# Changing a minibinder against a HypC/HybG/HupF family hydrogenase formation chaperone

Target chaperone: MCLSIPSKITKIDEKNNIATVDTMGVERQASLDLIDQEVNVGDYVLIHIGFAMNKIDEKDALSSLEVYKEIIEKMEEEDRRQAILEDDACPNRG

Starting binder: GEIERFRRRLRRARRRLRRLRGIDRIVRALLFERIDELERTLEDVVEVREHGADGASSMMIKENLPKILEMVELNIKRAEKQIARLEERERAAQ

The predicted pose of the binder on its target:
């Protein structure tokens, strides 16, 4: 499953045109070289191959993050159930 | 080469992350996803270099290759740093 996970801008390095972003406590950096919208700290962006590509509004970002949390929780519950049954040969993680 | 060195760093980061027991499950899932994303980006870079670009995504990679590799390295370093901080917290908690 391919979900575009929103990231919130927490810092902008204007000299290097790089944003620091956060997704639920995990930070990474994204180049601002390819985004054609103005961005500020607090904005949500979508990132592809190290570049911020699109700004999205906060409501849409929070909705997407909630869906992602549910997906992670369901996948973790499924993995726990599979481990109890002791038959894990599934290669889906990779 | 540089890509192979990045792949080795990502393999080590994954092994270190797998050994962390007491971290938040959402953070853990996201860190694994970040490592996977970086590995996929490196695979895409190799594919474009060896076989050329044949679509919009591949053309974006071809046109921005040096910057993509720069961002891959920055994000490998950031993942290593976050994993190191989590490892230090785990040691301090015992």
């Amino acid at each position: 499953m391919c979900l575009s996970i929103p990231s919130k801008i927490t810092k902008i390095d204007e000299k290097n045109n790089i944003a620091t972003v956060d997704t639920m406590g995990v930070e990474r950096q994204a180049s601002l070289d390819l985004i054609d919208q103005e961005v500020n700290v607090g904005d949500y962006v979508l990132i592809h191959i190290g570049f911020a590509m699109n700004k999205i509004d906060e409501k849409d970002a929070l909705s997407s993050l909630e869906v992602y949390k549910e997906i992670i929780e369901k996948m973790e519950e499924e993995d726990r159930r599979q481990a109890i049954l002791e038959d894990d040969a599934c290669p889906n993680r990779g | 080469g540089e890509i192979e060195r990045f792949r080795r760093r990502l393999r080590r980061a994954r092994r270190r992350l797998r050994r962390l027991r007491g971290i938040d499950r959402i953070v853990r899932a996201l860190l694994f996803e970040r490592i996977d994303e970086l590995e996929r980006t490196l695979e895409d870079v190799v594919e474009v270099r060896e076989h050329g670009a044949d679509g919009a995504s591949s053309m974006m990679i071809k046109e921005n290759l040096p910057k993509i590799l720069e961002m891959v390295e920055l994000n490998i370093k950031r993942a290593e740093k976050q994993i190191a901080r989590l490892e230090e917290r785990e040691r301090a908690a015992q």

All structures here came from a model, and the effects on binding were predicted from them, not measured.

## R25E, M60Y, M71R and N75K

The starting binder served as the reference. Its R25, on helix 2, formed a salt bridge with target E76. On helix 3, M60 rested against target L34, H48, I49, F51 and M53, M71 lay across target I18, Q29, A30, S31 and G50, and N75 hydrogen-bonded to the backbone of target Q29.

Basically, the four changes pushed predicted binding sharply downward, and the mutant was dropped. The model could not place it reliably. Reversing a charge beside target E76 or forcing one into the methionine's site could have been responsible, but the effects could not be separated.

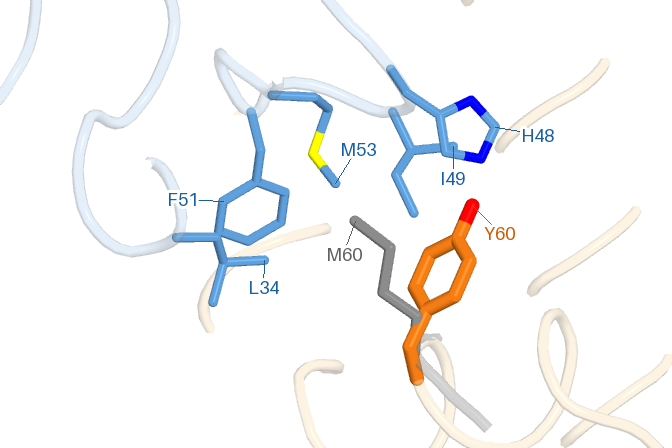
M60Y laid onto the reference pose near target L34, H48, I49, F51 and M53, with the old side chain gray, the new one orange and target residues blue. The close-ups each come from a single predicted structure, whose polar contacts are dashed; the text counts only contacts that most of the models share.

## R25D, L30F, E37R and R78L

Binder R25, E37 and R78 formed salt bridges with target E76, R28 and E27, respectively. L30, on helix 2, nestled among target T23, M24, V26 and Y68.

Compared with the reference, the binder carrying these changes showed a large loss of predicted affinity. It also docked differently: F30 met target L46, H48 and M53, R37 met target C2 and D88, L78 met target I56 and D60, and D25 had no lasting partner. Disrupting the charge pairs while enlarging a packed side chain probably made the original arrangement untenable.

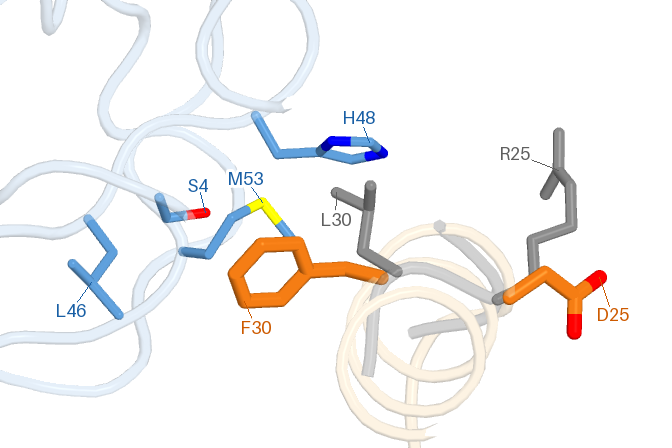
L30F and R25D, with the old binder laid onto the new pose and target S4, L46, H48 and M53 drawn.

## L30M

This mutant changed only binder L30, replacing the leucine that touched target T23, M24, V26 and Y68 with methionine.

Predicted engagement of the target waned dramatically, and no dependable bound structure emerged. Methionine is also hydrophobic, but it is longer, unbranched and more flexible, which suggested that this patch needed leucine's shape as well as its greasiness.

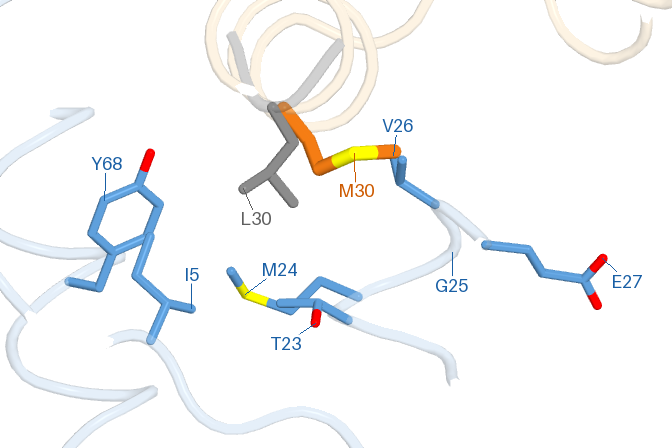
L30M laid onto the reference pose, among target residues including T23, M24, V26 and Y68.

## N75I

On helix 3, binder N75 leaned on target Q29 and hydrogen-bonded to its backbone. Here it became isoleucine.

Were the binder to take on N75I, the expected result would be a severe loss of binding. The model settled on no clear complex. An isoleucine side chain cannot form hydrogen bonds, so it may have covered a polar backbone group while depriving it of a partner.

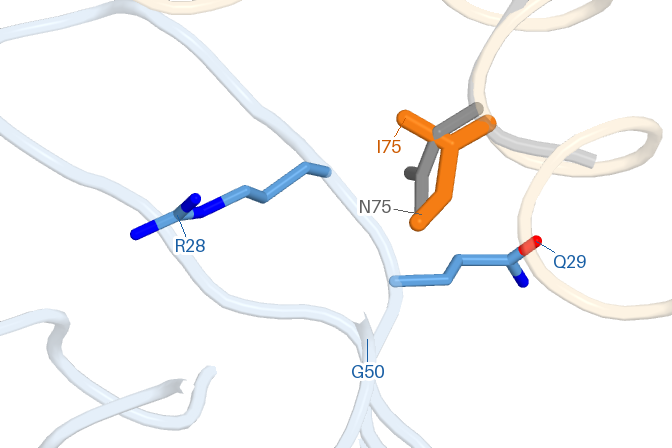
N75I laid onto the reference pose beside target R28, Q29 and G50.

## R19K, R25S, M60Y and M71T

Binder R19, on helix 1, had no regular contact with the target, while R25 paired with target E76. Binder M60 and M71 covered the patches around target F51 and A30, respectively.

Our calculations indicated that these changes strongly disfavored complex formation. The mutant's position on the target was uncertain. A bulky tyrosine and a short threonine may both have been poor substitutes for pliable methionines, and serine could not preserve the salt bridge.

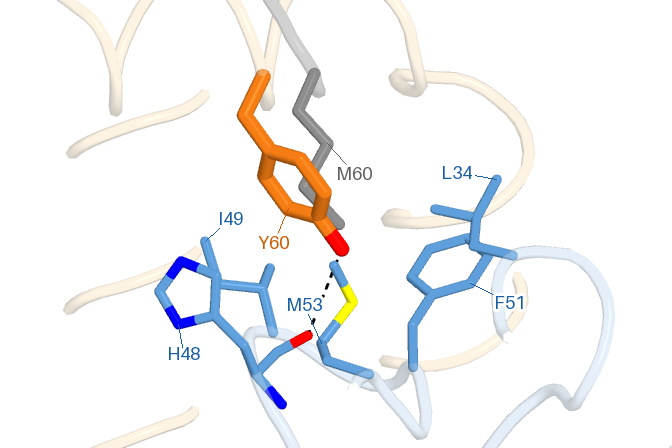
M60Y with target L34, H48, I49, F51 and M53.

## K67A

Binder K67, on helix 3, formed a salt bridge with target D33 and lay against target F51. Alanine cut its side chain back to a methyl group.

Put simply, K67A pushed predicted binding downward. The binder shifted, and A67 only grazed target F51. Lysine had probably done two jobs, pairing its charged tip with the aspartate while its hydrocarbon stem covered the aromatic ring.

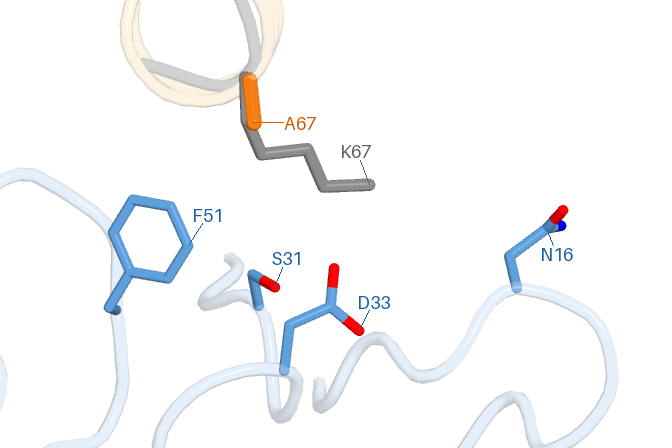
K67A with target N16, S31, D33 and F51.

## I26F, E37P, M71N and N75G

On helix 2, binder I26 touched target M24 and I72, and E37 paired with target R28. On helix 3, M71 and N75 both met the target strand around Q29.

Next to the reference, this mutant showed a steep drop in computed affinity. No reliable docking was found. Proline and glycine both tend to destabilize helices, so the changes may have damaged the binder's own structure as well as its contacts.

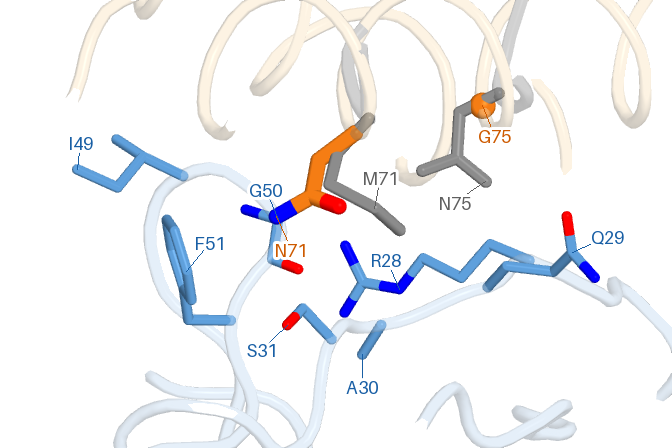
M71N and N75G laid onto the reference pose near target R28 to S31 and I49 to F51.

## R25Y, K67N, N75D and Q82K

All four binder positions made polar contacts. R25 and K67 paired with target E76 and D33, while N75 and Q82 hydrogen-bonded to the target backbone at Q29 and G25.

Modelled engagement of the target fell away sharply, leaving no trustworthy contacts to inspect. Neither tyrosine nor asparagine could keep a salt bridge. Aspartate resembles asparagine in shape but lacks its hydrogen-bond donor, which may have added to the damage at position 75.

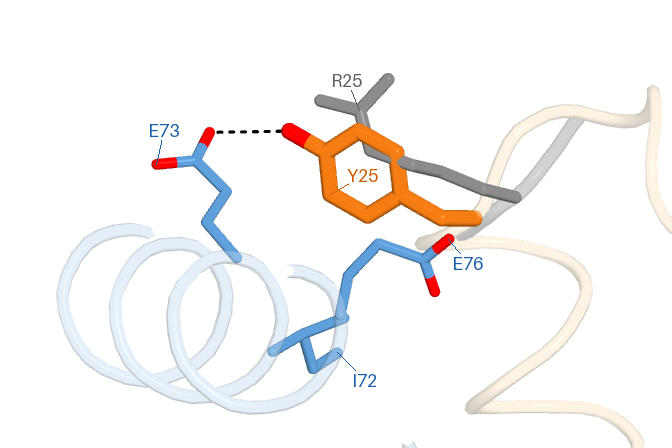
R25Y with target I72, E73 and E76.

## I26L, R34W, N64E and Q82Y

Binder I26 sat against target M24 and I72, and R34 lay against target R28 despite their shared positive charge. Binder N64 touched target F51, and Q82 bonded to the backbone of target G25.

If the binder adopted this set, the predicted result would be a major loss of binding. Its placement was unresolved. Any relief from removing the like-charge pair was apparently outweighed, perhaps by the added aromatic bulk or by a negative charge beside target F51.

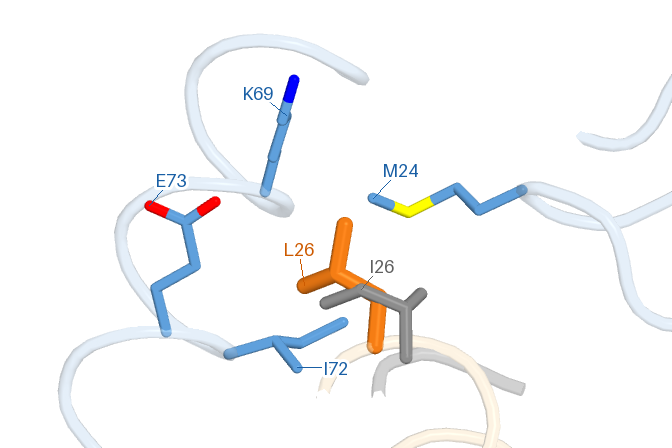
I26L with target M24, K69, I72 and E73.

## M71H

Histidine replaced binder M71, the helix 3 residue that spanned target I18, Q29, A30, S31 and G50.

The calculations indicated that M71H heavily disfavored the complex, and they gave no convincing bound arrangement. A rigid, polar ring probably could not follow this surface as a flexible, nonpolar chain had.

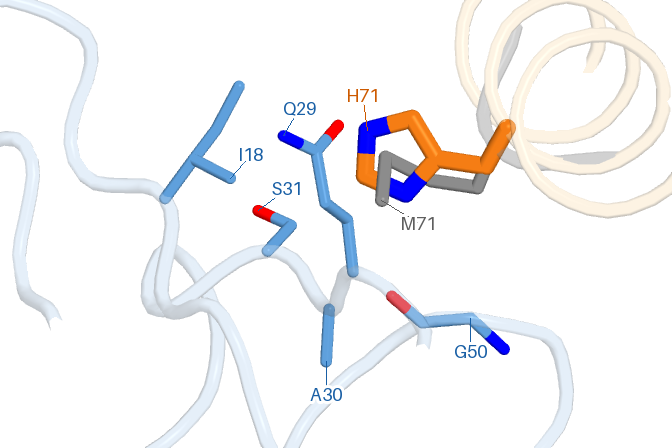
M71H with target I18, Q29, A30, S31 and G50.

## V27I, A29L, M60R and K67E

On helix 2, binder V27 and A29 touched target V26 and I72, respectively. Binder M60 occupied the largely hydrophobic patch around target F51, and K67 paired with target D33.

In short, these changes drove predicted binding far down. The model could not say where the mutant sat. Arginine in a greasy patch and glutamate facing an aspartate were plausible causes, although the larger helix 2 residues could also have contributed.

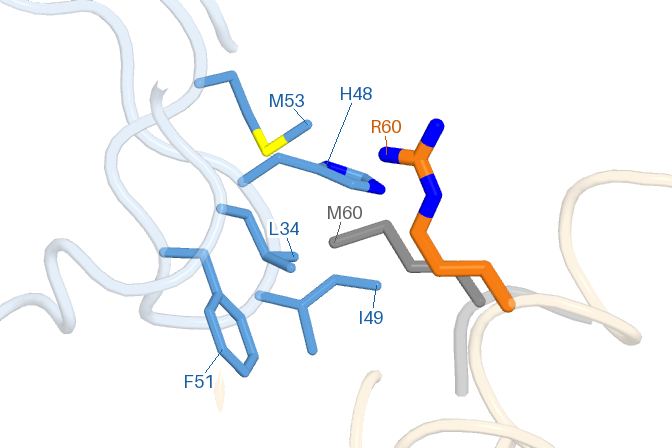
M60R with target L34, H48, I49, F51 and M53.

## N64L

Binder N64, on helix 3, rested against target F51. Leucine offered a nonpolar side chain of similar size.

Relative to the reference, still the starting design, the N64L binder showed a large loss of predicted affinity. It had no well-defined position on the target. The contacts did not explain this, since leucine usually suits an aromatic neighbor.

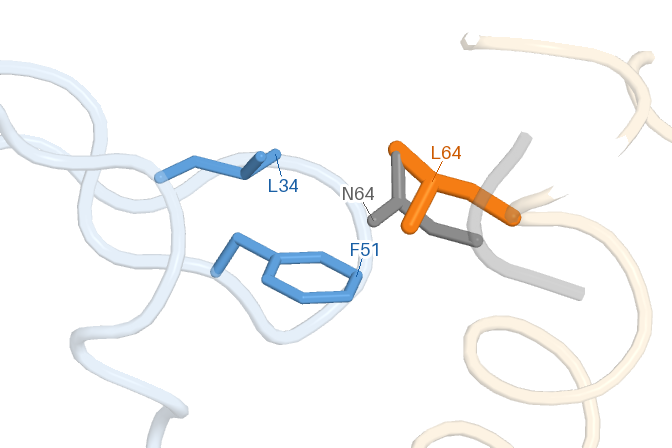
N64L with target L34 and F51.

## R78S

Binder R78, on helix 3, stretched along target E27, R28 and Q29 and formed a salt bridge with that glutamate. This change shortened it to serine.

Predicted engagement of the target intensified, and the R78S mutant became the reference. S78 only brushed target E27 and R28, so its contacts did not account for the gain. Possibly the salt bridge had been worth less than the cost of holding a long, positive side chain near target R28.

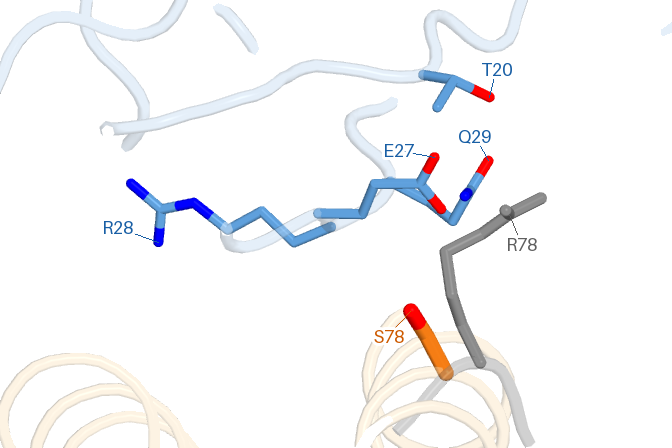
R78S with target T20, E27, R28 and Q29.

## M71L

With S78 carried forward, leucine replaced binder M71, which had reached across target I18, Q29, A30, S31 and G50.

Were the binder to take on M71L, a large loss of binding would be expected, so methionine stayed. L71 still touched target S31 and G50 and picked up F51, but no longer reached I18, Q29 or A30. Together with the histidine result, this suggested that the site depended on methionine's length and flexibility.

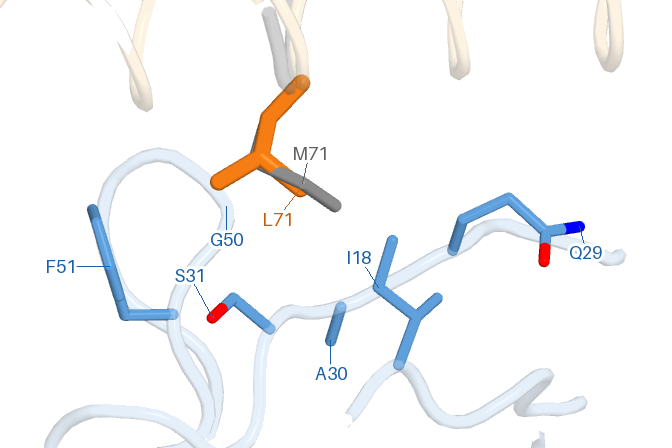
M71L with target I18, Q29, A30, S31, G50 and F51.

## A29V, S57D, K62A and I68V

In the reference, binder A29 on helix 2 only skimmed target I72 and E76. On helix 3, S57 lightly touched target H48, K62 had no consistent target partner, and I68 lay against target I49 and F51.

Our calculations indicated that these changes favored complex formation, and all four passed into the reference. V29 settled against target I72, while D57 hydrogen-bonded to target H48 and touched I49. V68 kept the same partners, and A62 stayed out of the interface. Elsewhere, binder I61 gained contact with target I49, binder M60 lost target H48 and I49, and binder I26 lost target E73. Firming up two marginal contacts may have helped, but no change was tested alone.

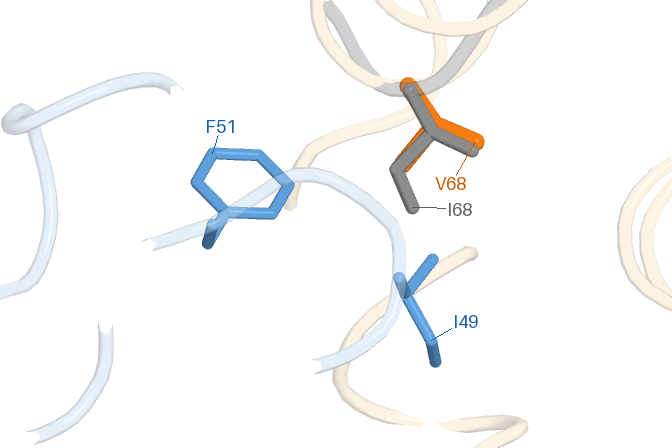
I68V with target I49 and F51.

## I26L, N64I, K67N and M71H

Binder I26 touched target M24 and I72, and N64 touched target F51. Binder K67 paired with target D33 while lying along S31 and F51, and binder M71 covered target I18 and Q29 to S31.

Against the updated reference, this mutant showed a steep loss of computed affinity and was discarded. No credible complex was obtained. M71H and other substitutions at positions 64 and 67 had each been unfavorable alone, so several penalties probably combined.

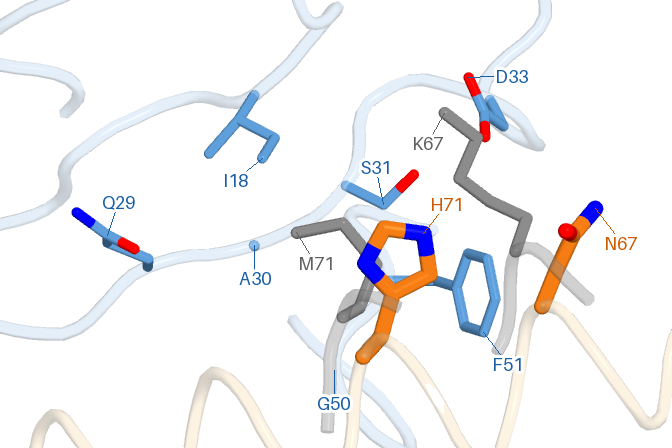
M71H and K67N with target I18, Q29, A30, S31, D33, G50 and F51.

## R18E, R25S, D57S and K67F

Binder R18, on helix 1, made no sustained target contact, and R25 touched target E76 close to the like-charged target R80. Binder D57 hydrogen-bonded to target H48, and K67 bridged to target D33.

Predicted engagement of the target waned greatly, and the reference stood. The binder docked in a different way, with F67 against target V67, Y68 and I71, while E18, S25 and S57 found no stable partners. Losing polar anchors may have freed the new phenylalanine to settle on another hydrophobic surface.

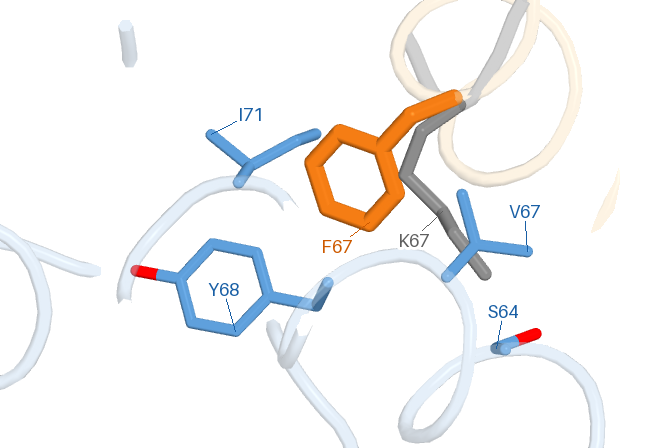
K67F, with the old binder laid onto the new pose and target S64, V67, Y68 and I71 drawn.

## The final design: A29V, S57D, K62A, I68V and R78S

The best design combined R78S with A29V, S57D, K62A and I68V, and was predicted to bind far better than the starting binder.

Final binder: GEIERFRRRLRRARRRLRRLRGIDRIVRVLLFERIDELERTLEDVVEVREHGADGADSMMIAENLPKVLEMVELNIKSAEKQIARLEERERAAQ

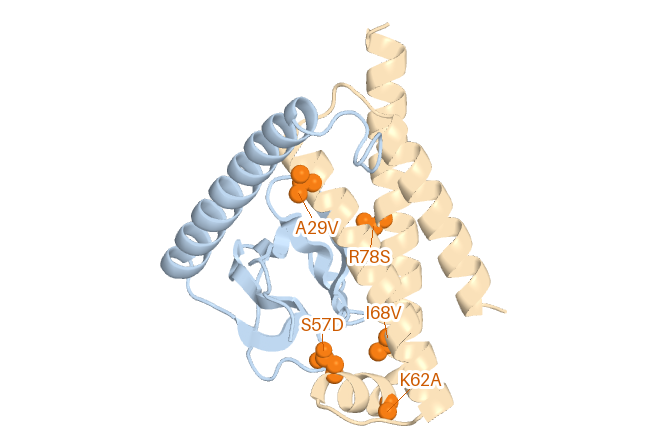
The whole final complex, with the target pale blue, the binder pale orange and side chains that differ from the start as orange spheres.

## What this target wants from a binder

The predictions favored an interface built on binder helices 2 and 3, with closely fitted hydrophobic side chains. On helix 2, I26, V27, V29, L30 and L31 covered target T23, M24, V26 and I72. On helix 3, M60, I61 and V68 covered target L34, I49, F51 and M53, while M71 reached target I18 and Q29 to S31. The clearest preferences were for leucine at 30 and methionine at 71, where even exchanging one for the other was very costly.

Among polar binder residues, the predictions favored lysine at 67 opposite target D33, asparagine at 75 against the backbone of target Q29, and asparagine at 64 beside target F51. A small serine at 78 did better than arginine, despite the lost salt bridge. Binder D57 opposite target H48 and binder E37 opposite target R28 also belonged to the best interface, although those positions were only changed in groups.

The computed results argued against replacing N64 or N75 with a hydrophobic residue, or trimming K67. Less directly, they also argued against charged or bulky replacements for the two methionines, reversed salt bridges, and proline or glycine in the binding helices.